Researcher: The target is a type II toxin-antitoxin system RelE/ParE family toxin from Parabacteroides: MYTVHWEIEALTIMKQIFDWYFVEMGSKAANKFRNGIIKAVNTLEVCPTIGKIEPLLVHRSKCYRSFAEHSNHKIIYFVENDIVHIVYIWDNRQSLSKMNILVK

The starting nanobody, numbered sequentially along its chain, is: QVKLEESGGGLVQAGGSLRLSCAASGSTIRDFNMGWFRQAPGKEREFVADIWGLDSSTYYADSVKGRFTIYRDNYKNTVYLQMNSLKPEDTAVYYCNANNLAAGREYWGQGTQVTVSS

Co-folded model of the target and the binder:
């Protein structure tokens, strides 16, 4: 079982998305998003290779992967020393050209 | 490893007030999102209120906004729900919830009964 570490930027982005759902779609939708993230993180704790290698970030020194559980969002992460590092929550409606700017 | 113990429920007349407490043990709640959910007989468990560890932001279901206040005391490792202007529709078992997104973990208390009589 892997240890999970959220980068502070990833936590901030996750909260921004939760806030958007809460305001625009109500508490039920916001909590569904949050619960989906919790479930996805539990999956990555057990099987972090389930996410595909992220093709827009293959030039980076870390091997970035992405994983989604039937949502408009995917978790961007890498694995190092038995730690799953969650670095971003990507909105799949966002321009892919921004991925190299937004994911550090 | 985190244990949540709710208290403060009971029977109260409509228009009255109660304060629920959720004492946490096994870890500090500073970094947790803490919240309250409720379940009335024959209904799905529904969100009531939430306070986030990241920035202490609070969120309320529309049905309780303006009447309920969530707050926490990190020194006592406890989260509170102040419930004012109670209505019979608020009758439910209230569950404390703690989640730590960084660890992908979620914990629930056993619940405390709130009954509001007309």
């Amino acid at each position: 079982m892997y240890t999970v570490h959220w980068e502070i930027e990833a936590l901030t982005i996750m909260k921004q998305i939760f806030d958007w759902y809460f305001v625009e779609m109500g508490s039920k939708a916001a909590n569904k998003f949050r619960n989906g993230i919790i479930k996805a993180v539990n999956t990555l704790e057990v099987c972090p290779t389930i996410g595909k290698i992220e093709p827009l970030l293959v030039h980076r020194s870390k091997c970035y992967r992405s994983f989604a559980e039937h949502s408009n969002h995917k978790i961007i992460y890498f694995v190092e020393n038995d730690i799953v590092h969650i670095v971003y929550i990507w909105d799949n409606r966002q321009s892919l050209s921004k991925m190299n700017i937004l994911v550090k | 490893q985190v244990k949540l113990e709710e208290s403060g429920g009971g029977l109260v007349q409509a228009g009255g007030s109660l304060r629920l407490s959720c004492a946490a043990s096994g870890s500090t709640i500073r970094d947790f999102n803490m919240g309250w959910f409720r379940q009335a007989p024959g209904k799905e468990r529904e969100f009531v209120a939430d306070i986030w560890g990241l920035d202490s932001s609070t969120y309320y279901a529309d049905s309780v906004k303006g009447r309920f206040t969530i707050y926490r005391d990190n020194y006592k490792n406890t989260v509170y729900l102040q419930m004012n202007s109670l209505k019979p529709e608020d009758t439910a078992v209230y569950y404390c919830n703690a989640n730590n997104l960084a660890a992908g973990r979620e914990y629930w208390g056993q619940g405390t009964q709130v009954t509001v009589s007309s």

Modeller: Every structure and binding outcome here is predicted rather than measured.

Researcher: What do the binder replacements D55N in CDR2 and N99F in CDR3 do together?

Modeller: They bring a large predicted loss of binding. D55 forms a salt bridge with target K15, and N99 rests against target I38, whereas the new design has no reliable pose. Lost charge or added bulk could be responsible. The starting nanobody remains the parent sequence, on which the next design is built.

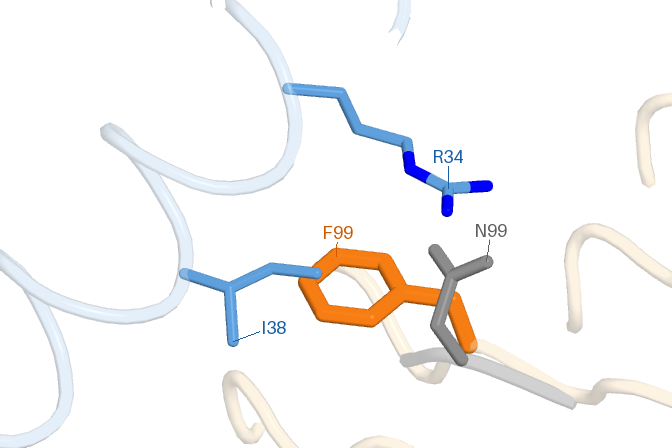
N99F overlaid on the earlier pose, with the old side chain gray, the new one orange and target R34 and I38 blue. These views use one predicted model apiece and draw its polar contacts as dashes; the description keeps to bonds found in a majority of the models.

Researcher: What about W52F in CDR2?

Modeller: Predicted binding is about the same, so W52 stays. Phenylalanine keeps tryptophan's contacts with target K15 and F18 and adds M14, while binder L54 reaches target L11. Either aromatic ring seems to suit this patch.

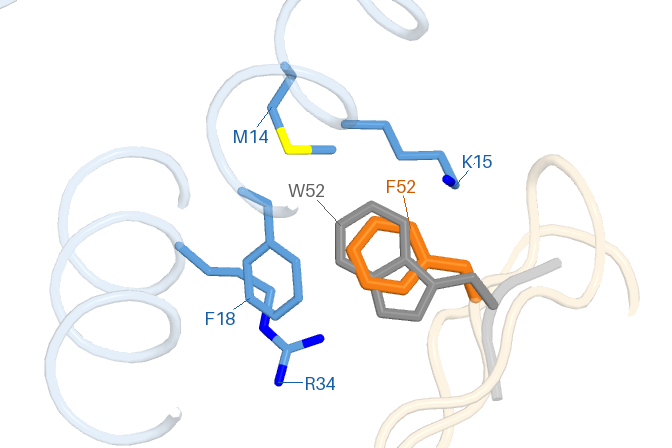
W52F beside target M14, K15 and F18.

Researcher: And N97D in CDR3?

Modeller: It is predicted to boost binding and enters the parent sequence. Neither asparagine nor aspartate touches the target consistently, so the contacts do not explain the gain.

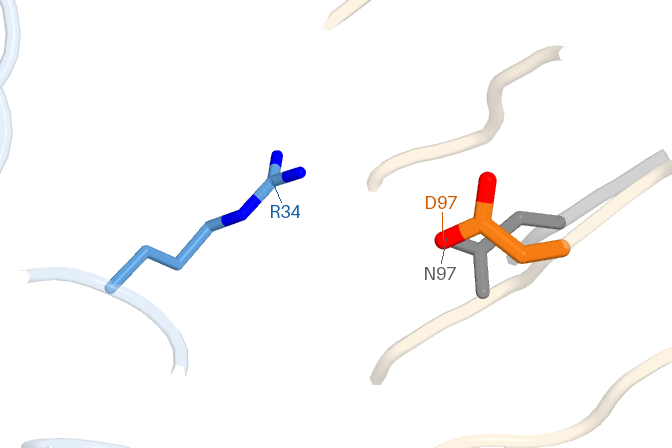
N97D with target R34.

Researcher: How does a design with R105L and E106D in CDR3 fare?

Modeller: It shows a large predicted loss and is dropped. In the parent sequence, R105 only grazes target I38 and N42, and E106 grazes target N35. Such light contacts hardly explain why the new design cannot be placed reliably.

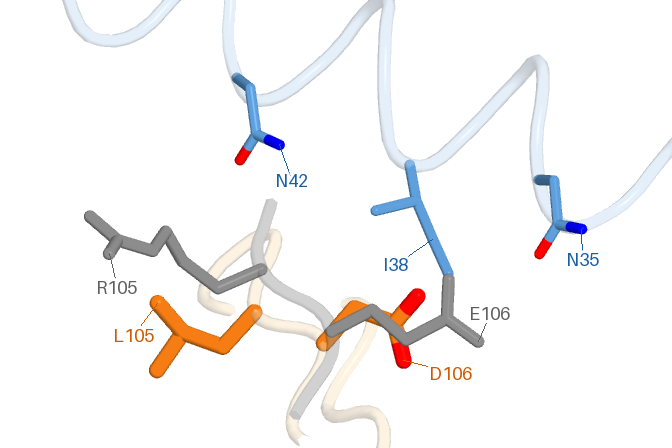
R105L and E106D near target N35, I38 and N42.

Researcher: What about L101P with A103S in the same loop?

Modeller: The pair is predicted to diminish binding sharply and is not kept. L101 lies against target W6, M14 and I38, and its backbone hydrogen-bonds to W6, while A103 just brushes target E45. No dependable pose remains. Proline restricts the backbone and lacks an amide hydrogen, making it a plausible cause, though its effect is not isolated.

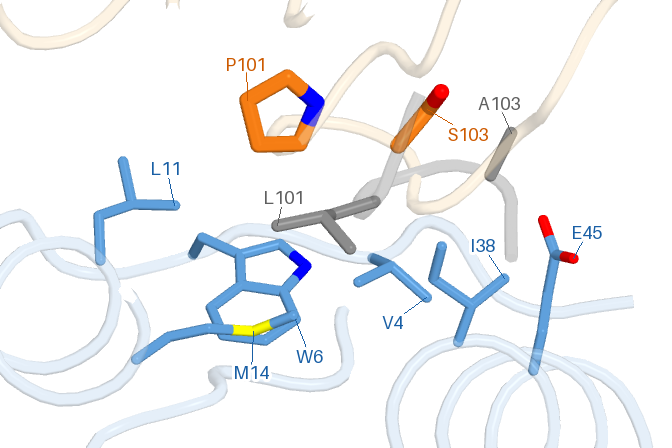
L101P and A103S with target W6, M14, I38 and E45.

Researcher: What does Y59L in CDR2 do?

Modeller: The predicted loss is large, so Y59 stays. Tyrosine hydrogen-bonds to target K15 and D19 and sits against F18, D19 and F22. Leucine offers neither ring nor hydroxyl, and the binder's placement becomes uncertain.

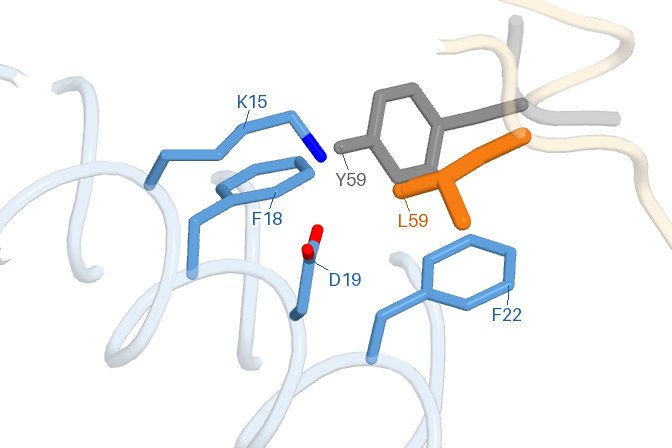
Y59L among target K15, F18, D19 and F22.

Researcher: And Y59F?

Modeller: This too is predicted to diminish binding greatly, and is set aside. Phenylalanine preserves the ring but yields no trustworthy pose. Only the hydroxyl is missing, which suggests that the hydrogen bonds to target K15 and D19 matter.

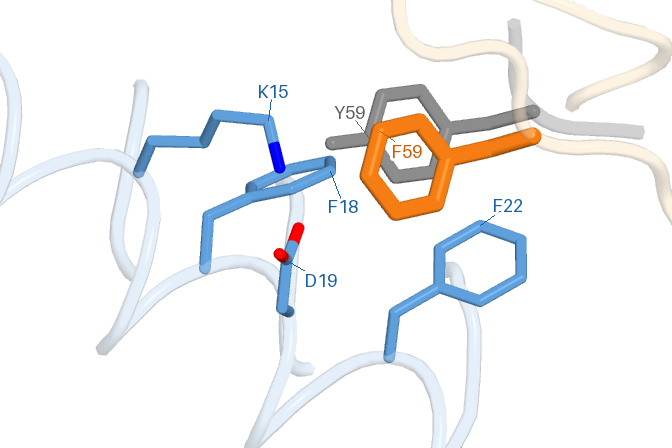
Y59F among target K15, F18, D19 and F22.

Researcher: What happens with L101I in CDR3?

Modeller: There is a predicted gain, and this design becomes the parent sequence. Isoleucine retains target M14 and I38 and adds R34 and I37, while the backbone hydrogen bond to target W6 passes to binder A102. Binder W52 picks up target M14 and binder N99 target R34, although binder L54 and D55 stop packing against target K15. A side chain that branches nearer the backbone may fit this largely nonpolar surface better.

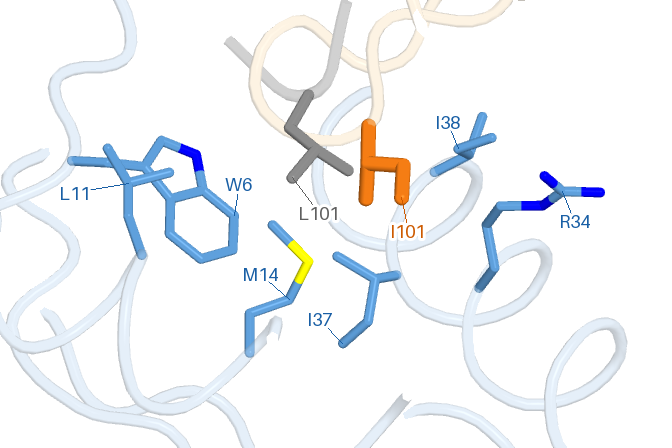
L101I with target W6, M14, R34, I37 and I38.

Researcher: And its neighbour, A102G?

Modeller: A large predicted loss rules it out. Alanine both packs against target W6 and bonds to it through the backbone, whereas glycine only skims target V4, W6 and V41. Binder R105 also loses its hydrogen bond to target N42, though binder L54 and D55 settle back against target K15. The methyl group probably supplies packing and steadies the loop.

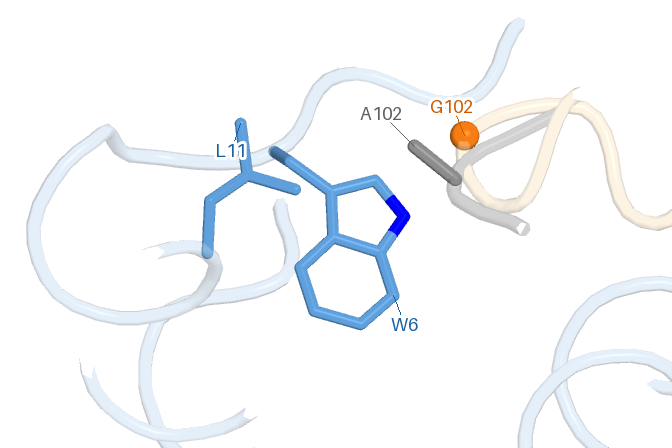
A102G beside target W6 and L11.

Researcher: What about D55N with S57A in CDR2?

Modeller: They are predicted to diminish binding, so the parent sequence stands. The D55 salt bridge and S57 hydrogen bond to target K15 both fade to glancing contacts, and binder W52 loses target M14. The lysine seems to favor polar partners, but the two effects cannot be separated.

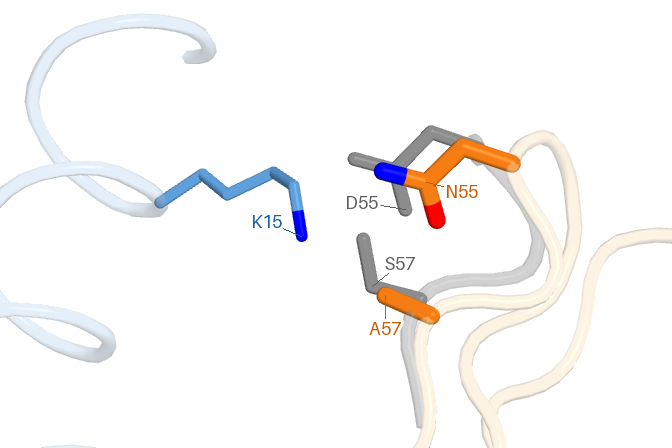
D55N and S57A around target K15.

Researcher: How does G104Y in CDR3 fare?

Modeller: It gives a large predicted loss and is discarded. The glycine backbone hydrogen-bonds to target N42, and with tyrosine no convincing pose emerges. A bulky side chain may hinder that close approach.

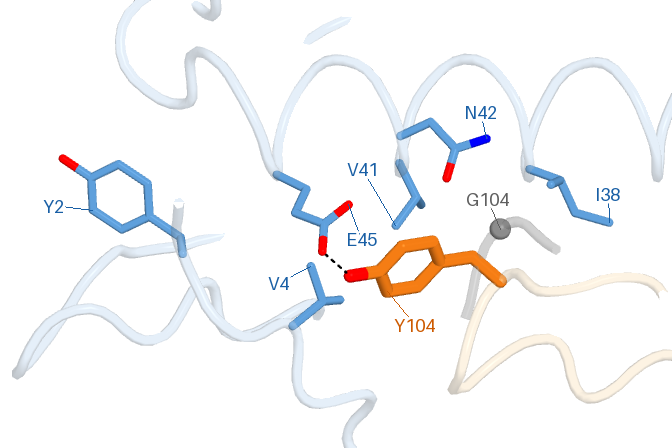
G104Y near target V4, V41, N42 and E45.

Researcher: And I101E?

Modeller: That replacement is predicted to diminish binding severely, so I101 stays. Isoleucine nestles among target M14, R34, I37 and I38, while the glutamate design has no reliable placement. Burying a charge there is probably costly, even beside an arginine.

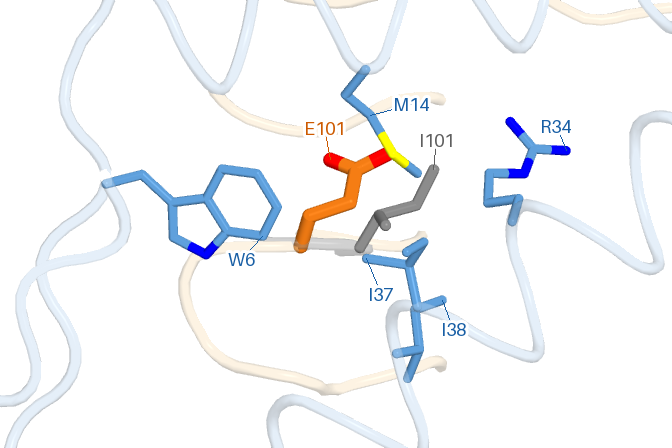
I101E with target M14, R34, I37 and I38.

Researcher: What does D55E do?

Modeller: Predicted binding hardly moves, and the parent sequence keeps D55. Glutamate makes no lasting contact in place of the salt bridge to target K15, and binder W52 loses target M14. That bridge may therefore be dispensable.

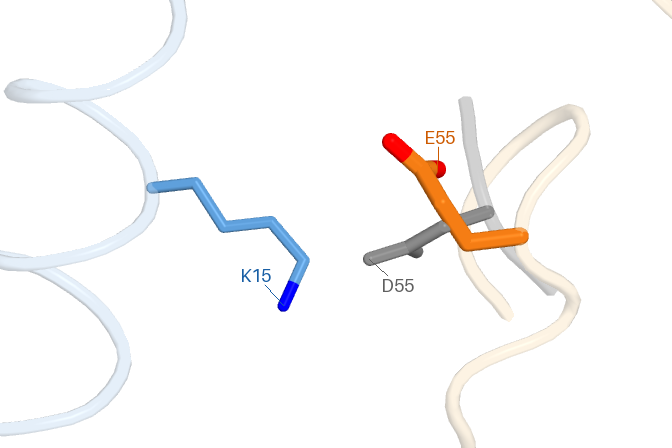
D55E beside target K15.

Researcher: What about D50E with G53S in CDR2?

Modeller: Together they are predicted to boost binding, and both join the parent sequence. D50 scarcely reaches target R34, whereas E50 forms a salt bridge with it. Position 53 has no steady contact before or after. Glutamate's extra length is a plausible reason, but serine could contribute by shaping the loop.

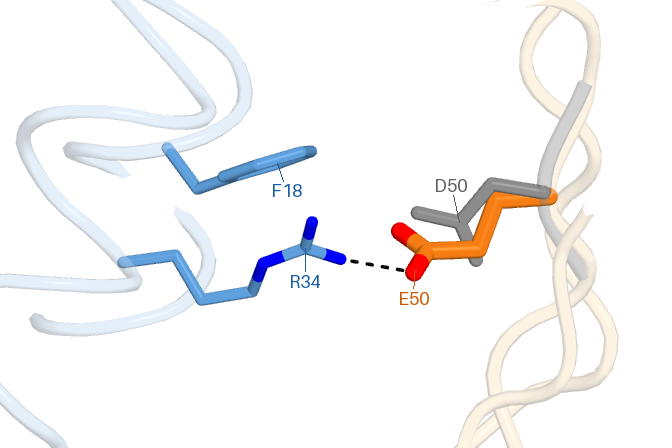
D50E with target F18 and R34.

Researcher: And N33S in CDR1 combined with E50D?

Modeller: The result is a predicted loss, and neither is kept. Position 33 has no consistent target contact either way. D50 still bridges to target R34, now joined by binder D97 and E106, and binder N99 meets target I38, but binder G104 loses its backbone bond to target N42. Extra salt bridges evidently need not improve a design, and which replacement is responsible is unclear.

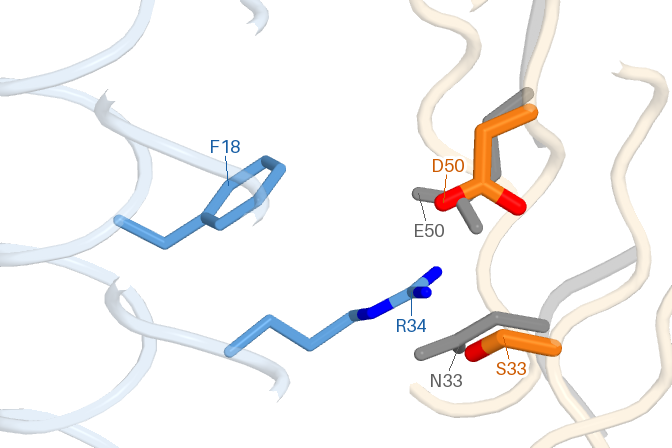
E50D and N33S with target F18 and R34.

Researcher: How does D55E behave in the current parent sequence?

Modeller: Predicted binding is again essentially unchanged, so D55 stays. This time glutamate holds the salt bridge to target K15, without aspartate's packing against it. Either acid seems acceptable.

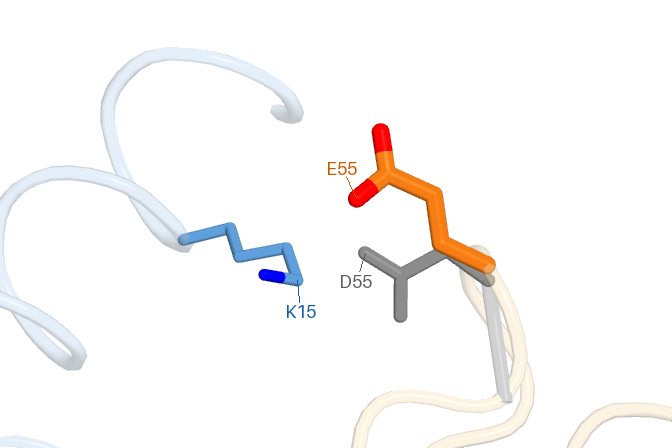
D55E next to target K15.

Researcher: What about G104Y with R105W?

Modeller: They produce a large predicted loss and are not carried forward. Y104 leans on target V4 and V41 but lacks glycine's backbone bond to N42. W105 has no stable contact, giving up arginine's hydrogen bond to target N42 and salbridge-forming charge opposite target E45. Packing also shifts around binder W52, N99 and I101. The new nonpolar contacts apparently cannot replace the polar ones.

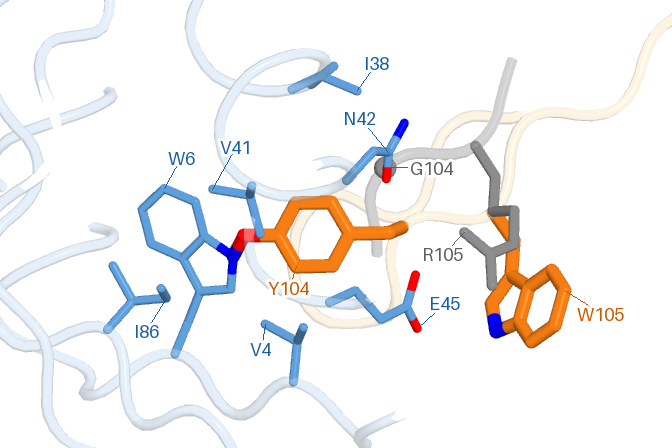
G104Y and R105W near target V4, V41, N42 and E45.

Researcher: And W52V with G104L?

Modeller: These are predicted to diminish binding steeply, leaving the parent sequence as it is. W52 covers target M14, K15 and F18, and G104 bonds to target N42, but the new design has no credible pose. Valine may be too small, leucine too large, or both.

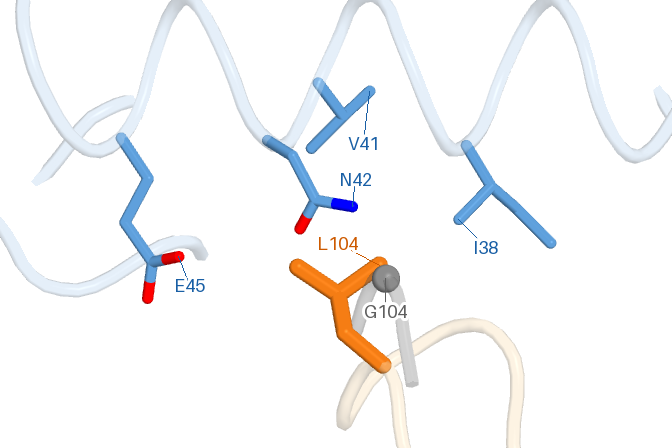
G104L beside target I38, V41, N42 and E45.

Researcher: Which design is best overall?

Modeller: The one carrying D50E, G53S, N97D and L101I, which shows a large predicted gain over the start, with moderate confidence in its modelled interface. Its sequence is: QVKLEESGGGLVQAGGSLRLSCAASGSTIRDFNMGWFRQAPGKEREFVAEIWSLDSSTYYADSVKGRFTIYRDNYKNTVYLQMNSLKPEDTAVYYCDANNIAAGREYWGQGTQVTVSS

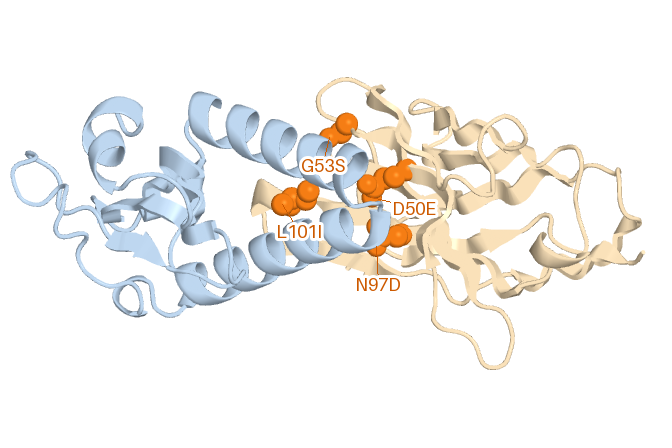
The whole final complex, with the target pale blue, the binder pale orange and side chains that differ from the start as orange spheres.

Researcher: What does this target want from a binder?

Modeller: In CDR2, the predictions favor tyrosine at 59, with its hydroxyl facing target K15 and D19, and an aromatic ring at 52 against target M14, K15 and F18. They also favor an acid at 55 together with S57 near target K15, and E50 opposite target R34, though its gain comes paired with S53. Framework F47 meets target F22 and S27, and framework E44 pairs with target K28, but no design tests either.

In CDR3, they favor isoleucine at 101 for the nonpolar patch, alanine at 102 against target W6, glycine at 104 beside target N42, and arginine at 105 reaching target N42 and E45. D97 is favored without a clear contact. The predictions argue against removing the hydroxyl at 59, placing glutamate at 101 or glycine at 102, adding bulk at 104, and trading the polar contacts of 104 and 105 for hydrophobic side chains.